Side-chain mutations in a minibinder against a Brachyspira SMR protein

The target was SMR, a Small MutS-related domain protein from Brachyspira.

Target sequence: MSKIKNYHYKGNENYDDSSIIYKKFFRDGYYVIDLHYLKKEKAIKALEDTIFNDYFLKKISCPLEIVYGRGNNSIDGYCRLKNYIIEKLDDLKREKFIKLWEFKRYTKYGAIIAYINN

Starting minibinder: MLLKDGRYPMFIGLEDMDFSKYNIEELKEMIIALKQMLGRAKNPDFKEIITKAIIRAENELKIKEAEQ

The predicted pose of the binder on its target:
């Protein structure tokens, strides 16, 4: 199974592989997806694809970090994605596809940690 | 596509997933994962989406096995 092609983690550069541009990488024991530049539909699709392909198929075991925004108290990016991601994660938790989720603490950007039930 | 309360359906991409791009081994693993998901799911609409995806994946597997 192919992973998302040809994106580089040097600053904020990503390459579109399925008309979705985002960053995906391992950092500090988390599998990180950075969705904060995406519109809600693409962000939710990227989240779903990551959980299905990387966790359910490829069996990644570390928690998923979902970056939805920059900086605490940012109004512009904060409202657009945060609530949609929470609603999706609550649906996934209700169906037992995730164990739980929590806001990432001690960070200057908006992120959620999800514990996938794979 | 939107739920009547404005929420997105779970795993929207699964309805449209193209199984033809996966090899035999990948399809077998996907089918196992989809069946595990079906066993967990509670929502009947989501169960139907997963069931249809399993059928499409199994049909593609049959096609690829016949080509060996």
């Amino acid at each position: 199974m192919s992973k998302i092609k040809n994106y580089h983690y040097k600053g904020n550069e990503n390459y579109d592989d399925s008309s979705i541009i985002y960053k995906k990488f391992f950092r500090d024991g988390y599998y990180v997806i950075d969705l904060h530049y995406l519109k809600k539909e693409k962000a939710i699709k990227a989240l779903e694809d990551t959980i299905f392909n990387d966790y359910f198929l490829k069996k990644i075991s570390c928690p998923l970090e979902i970056v939805y925004g920059r900086g605490n108290n940012s109004i512009d990016g904060y409202c657009r994605l945060k609530n949609y991601i929470i609603e999706k994660l609550d649906d996934l938790k209700r169906e037992k596809f995730i164990k739980l989720w929590e806001f990432k603490r001690y960070t200057k950007y908006g992120a959620i940690i999800a514990y996938i039930n794979n | 596509m939107l739920l009547k309360d404005g929420r997105y359906p779970m795993f929207i991409g699964l309805e449209d997933m193209d199984f033809s791009k996966y090899n035999i081994e990948e399809l077998k693993e996907m089918i196992i994962a989809l069946k595990q998901m079906l066993g967990r799911a509670k929502n009947p609409d989501f169960k139907e989406i997963i069931t249809k995806a399993i059928i499409r994946a199994e049909n593609e597997l049959k096609i690829k096995e016949a080509e060996q």

All structures and outcomes here came from computed predictions of the interface, not from measurements.

The first step mutated R to L at position 40, in the binder's first helix. The arginine lay against target F97 and N117 and hydrogen-bonded to the N117 backbone. The predicted affinity conferred by leucine far exceeded that of the starting design, and this variant became the current lead. The pose shifted, with L40 meeting target F56, K96 and F97, and binder Q36 reaching target F56 and N118. A compact nonpolar side chain probably suited this aromatic patch better than a long, charged one.

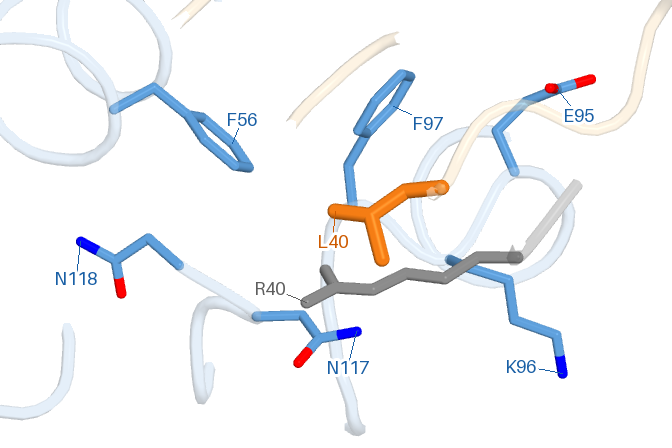
R to L at position 40, with the old side chain gray, the new one orange, and target residues including F56, K96, F97 and N117 blue. The close-ups each come from a single predicted structure, whose polar contacts are dashed; the description keeps to bonds found in a majority of the models.

The next step paired two loop mutations, F to N at position 11 and Y to D at position 22. F11 nestled among target E48, I51, F52, L92 and F97, while Y22 touched target Y7 and hydrogen-bonded to its backbone. With both included, the binder was expected to underperform the current lead by a wide margin. No reliable pose emerged. Losing the ring from a largely hydrophobic pocket was a plausible cause, though this step could not separate the mutations.

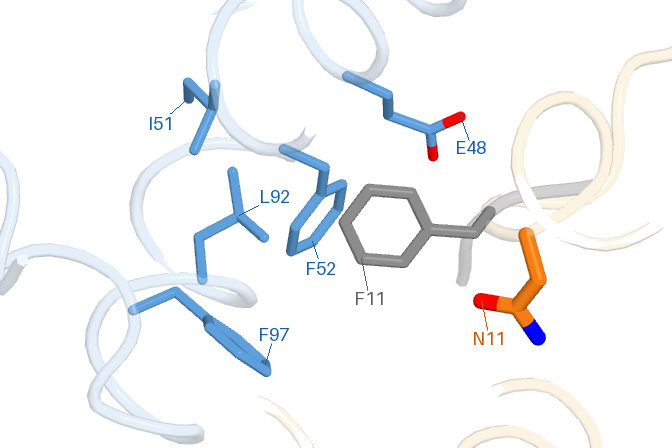
F to N at position 11, with target E48, I51, F52, L92 and F97.

In the second helix, F to D at position 46 replaced a ring that rested on target F97. Modelled against the target, the variant showed a large loss in affinity. The aspartate gave up that contact and sat near target E95, so it likely traded aromatic packing for repulsion between negative charges.

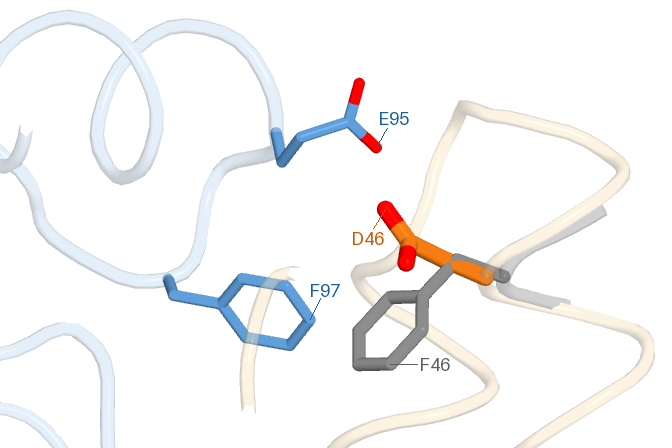
F to D at position 46, with target E95 and F97.

Y to N at position 8 came with Q to E at position 36. Loop residue Y8 had no consistent partner, while Q36, in the first helix, touched target F56 and N118 and hydrogen-bonded to target K59. The predicted affinity roughly equalled that of the current lead, which was retained. N8 remained unengaged, and E36 formed a salt bridge with K59, perhaps offsetting the packing it had lost.

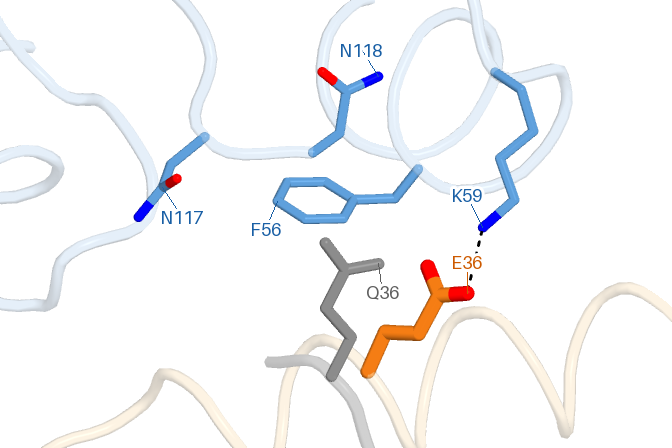
Q to E at position 36, with target F56, K59 and N118.

Another step combined N to M at position 43 with F to W at position 46. Loop residue N43 hydrogen-bonded through its backbone to target E95, and F46 touched target F97. As long as the pair was included, the binder was predicted to underperform the current lead. The backbone bond survived, and both new side chains leaned on E95, but W46 no longer met F97. That lost aromatic contact may have mattered, as with aspartate, although the methionine could have shared the blame.

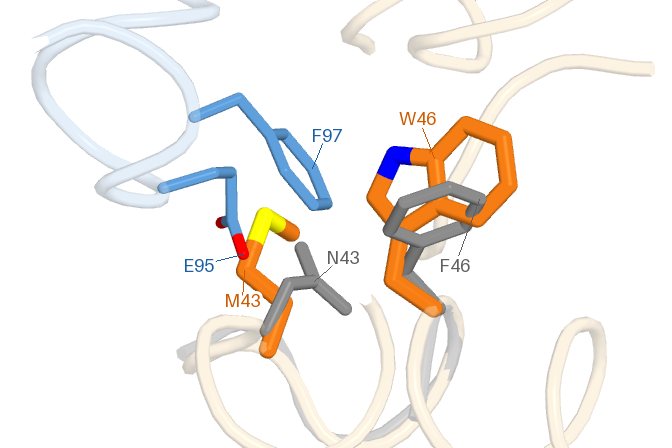
N to M at position 43 and F to W at position 46, with target E95 and F97.

Next came G to Y at position 13 and M to Y at position 17. Both loop residues lay beside target Y9, the glycine only grazing it. This variant's computed result was a steep drop in affinity. Y13 contacted target E41, K45 and E48, while Y17 met target F52 and hydrogen-bonded to target N53. Meanwhile, binder F11 lost target F52, and binder Q36 lost target N118. The added rings may have disturbed packing worth more than their own.

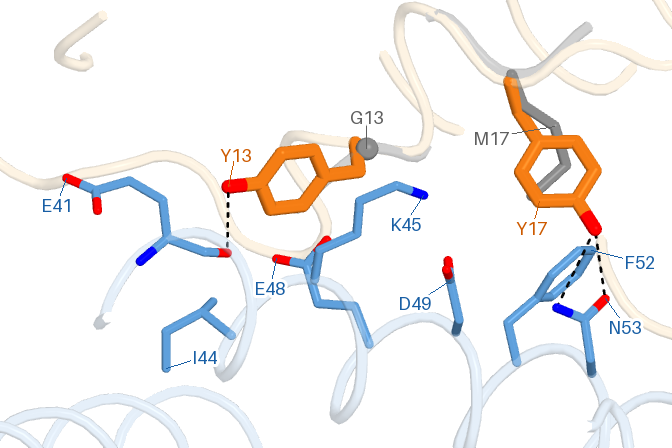
G to Y at position 13 and M to Y at position 17, with the old binder overlaid on the new pose near target E41, K45, E48, F52 and N53.

M to I at position 37 altered a first-helix residue that touched target F52, F56 and F97. The predicted affinity conferred by isoleucine fell far below that of the current lead. The variant could not be placed with confidence. Isoleucine is also hydrophobic, but it is shorter and branches near the backbone, so it probably could not thread between the rings as methionine did.

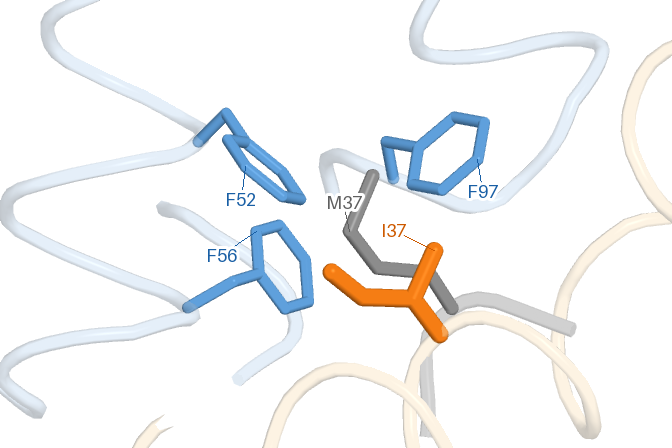
M to I at position 37, with target F52, F56 and F97.

M to F at position 37 then put a ring among those same target phenylalanines. With it, the binder was expected to bind much more weakly than the current lead. F37 kept methionine's partners, and binder A33 gained target F52, but binder F11 lost F52 and binder Q36 lost target N118. Together with the isoleucine result, this suggested that the site needed a slender, flexible side chain as well as a nonpolar one.

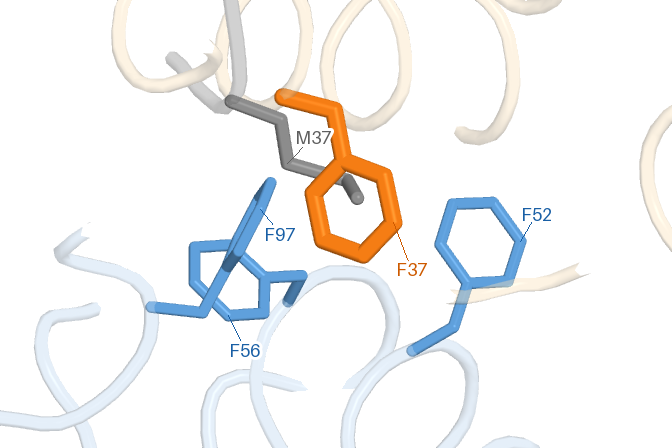
M to F at position 37, with target F52, F56 and F97.

M to P at position 10 changed a loop residue lying against target D91, L92, E95 and F97. Modelled against the target, this variant gained affinity and became the current lead. P10 still touched E95 and F97, and its backbone accepted a hydrogen bond from target K88. Proline restricts backbone motion, so it may have held the loop in a shape suited to binding.

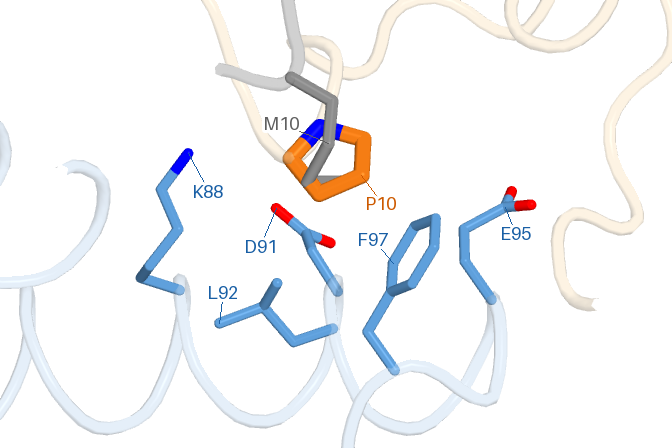
M to P at position 10, with target K88, D91, L92, E95 and F97.

F to N at position 11 was then made alone, replacing the ring held by target E48, I51, F52, L92 and F97. Its predicted affinity trailed far behind that of the current lead. Again there was no dependable pose, this time with binder Y22 intact. A small polar amide was presumably a poor filling for this greasy pocket.

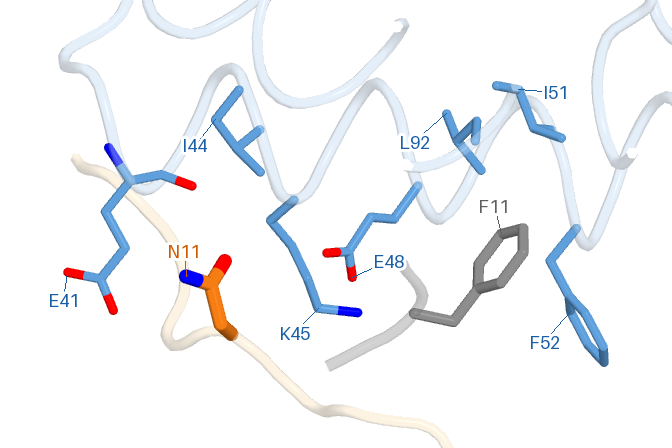
F to N at position 11, overlaid on the earlier design's pose near target E48, I51, F52 and L92.

L to Y at position 40 exchanged a leucine that now touched target F56, F97 and N117. As long as tyrosine was included, the binder was predicted to fall well short of the current lead. Y40 kept those partners, added target K96 and hydrogen-bonded to the N117 backbone, but the pose shifted and binder M17 lost target F52. Like arginine, tyrosine may have been too long to let the rest of the binder settle.

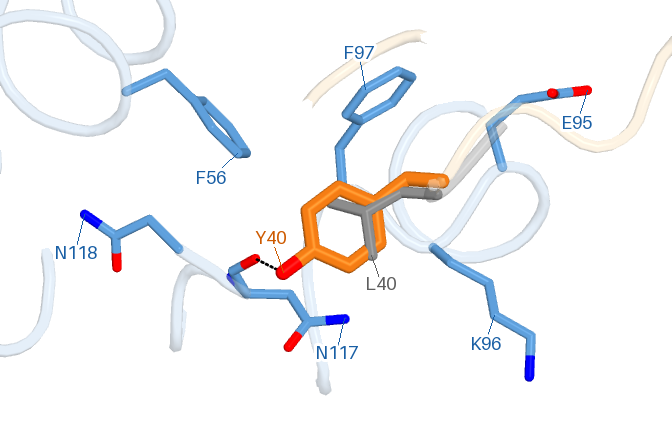
L to Y at position 40, with target F56, K96, F97 and N117.

M to R at position 37 was combined with L to S at position 40. Between them, the old residues covered target F52, F56, F97 and N117. The computed outcome was a large loss in affinity. No trustworthy pose was available to explain it, but a charge and a small hydroxyl group were both unlikely partners for an aromatic surface. Their separate effects remained unknown.

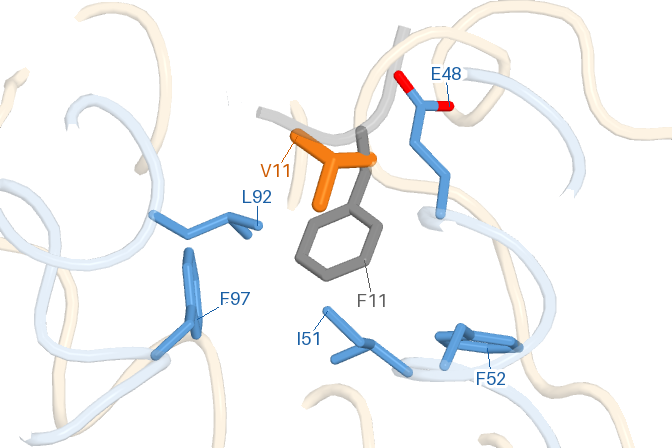
F to V at position 11, overlaid on the earlier design's pose near target E48, I51, F52, L92 and F97.

That paired variant followed a step at a different site, F to V at position 11, which was made on the same lead and removed the ring contacting target E48, I51, F52, L92 and F97. The predicted affinity conferred by valine lagged far behind that of the current lead. The binder found no convincing pose. Since valine and asparagine both fared poorly, the pocket seemed to require bulk, with hydrophobicity alone insufficient.

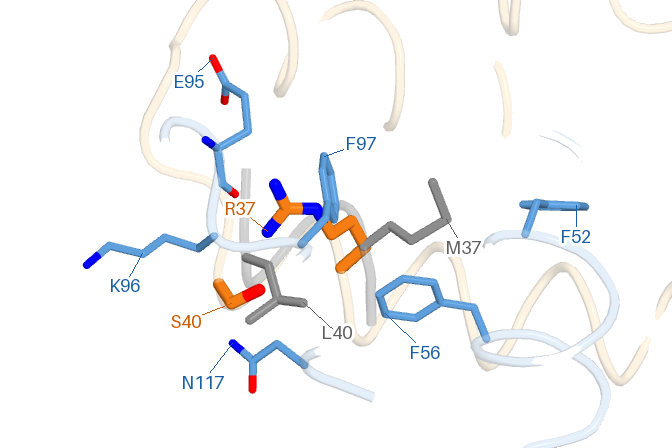
M to R at position 37 and L to S at position 40, overlaid on the earlier design's pose near target F52, F56, F97 and N117.

I to S at position 12 came with E to D at position 29. Loop residue I12 hydrogen-bonded through its backbone to target E48, and E29, in the first helix, just brushed target L57. With both included, the binder was expected to outbind the current lead, and both were carried forward. S12 kept the backbone bond and added a side-chain hydrogen bond to E48, D29 stayed marginal, and binder A41 reached target F97. The serine hydroxyl was a plausible contributor, but neither mutation was tested alone.

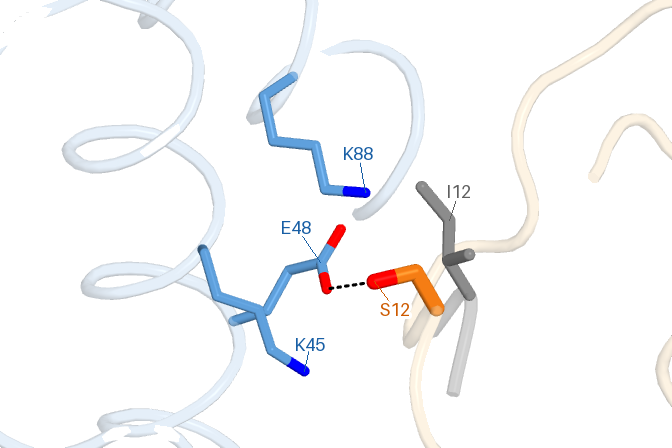
I to S at position 12, with target K45, E48 and K88.

D to Y at position 18 changed a loop residue with no lasting target contact. Modelled against the target, the variant showed essentially no change in affinity, so the current lead stood. The tyrosine found no steady partner either, which likely explained why such different chemistry mattered so little.

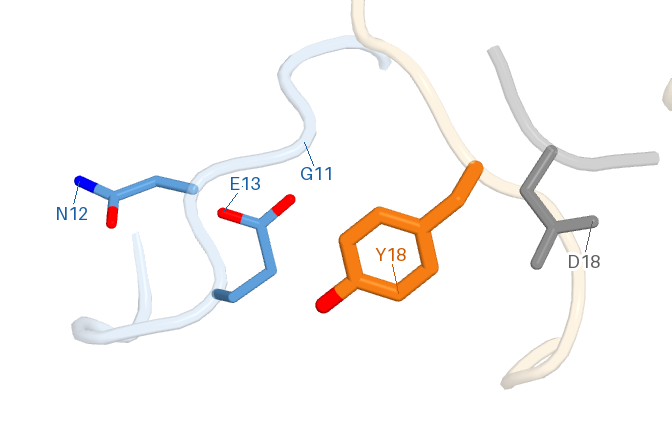
D to Y at position 18, with target G11, N12 and E13.

R to G at position 7 removed a loop side chain that touched target R94, another positive residue. The predicted affinity about matched that of the current lead, which was kept. G7 made no consistent contact, so relief from charge repulsion may have balanced the lost packing.

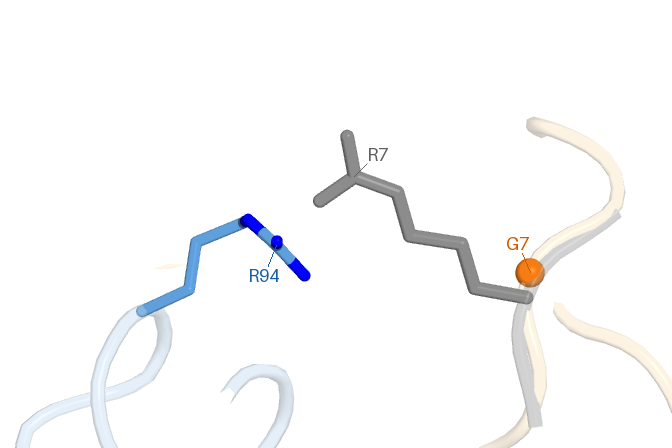
R to G at position 7, with target R94.

The best design overall carried P10, S12, D29 and L40. It was predicted to bind far better than the starting design, through a confidently modelled interface.

Final minibinder: MLLKDGRYPPFSGLEDMDFSKYNIEELKDMIIALKQMLGLAKNPDFKEIITKAIIRAENELKIKEAEQ

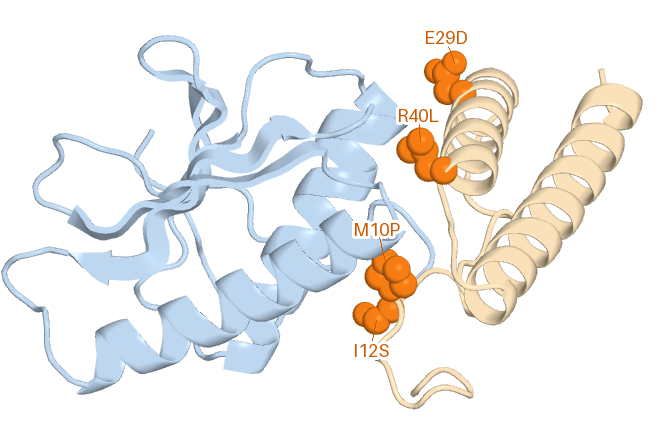
The whole final complex, with the target pale blue, the binder pale orange and the side chains that differ from the start as orange spheres.

Taken together, the predictions favored a binder that covered target F52, F56 and F97 with closely fitted nonpolar side chains. On the binder, that meant a large aromatic ring at F11, a flexible methionine at 37, a compact leucine at 40 and a phenylalanine at 46. In the loop around F11, they favored proline at 10, bonded through its backbone to target K88, and serine at 12, bonded to target E48, though serine was assessed only alongside D29. Binder positions 7 and 18 tolerated the mutations tried, as did 8 and 36 together.

The predictions argued against small residues at binder position 11, branched or aromatic replacements at 37, long or bulky ones at 40, and a negative charge at 46 beside target E95. They also disfavored paired tyrosines at 13 and 17, whose new contacts came with a loss of established packing.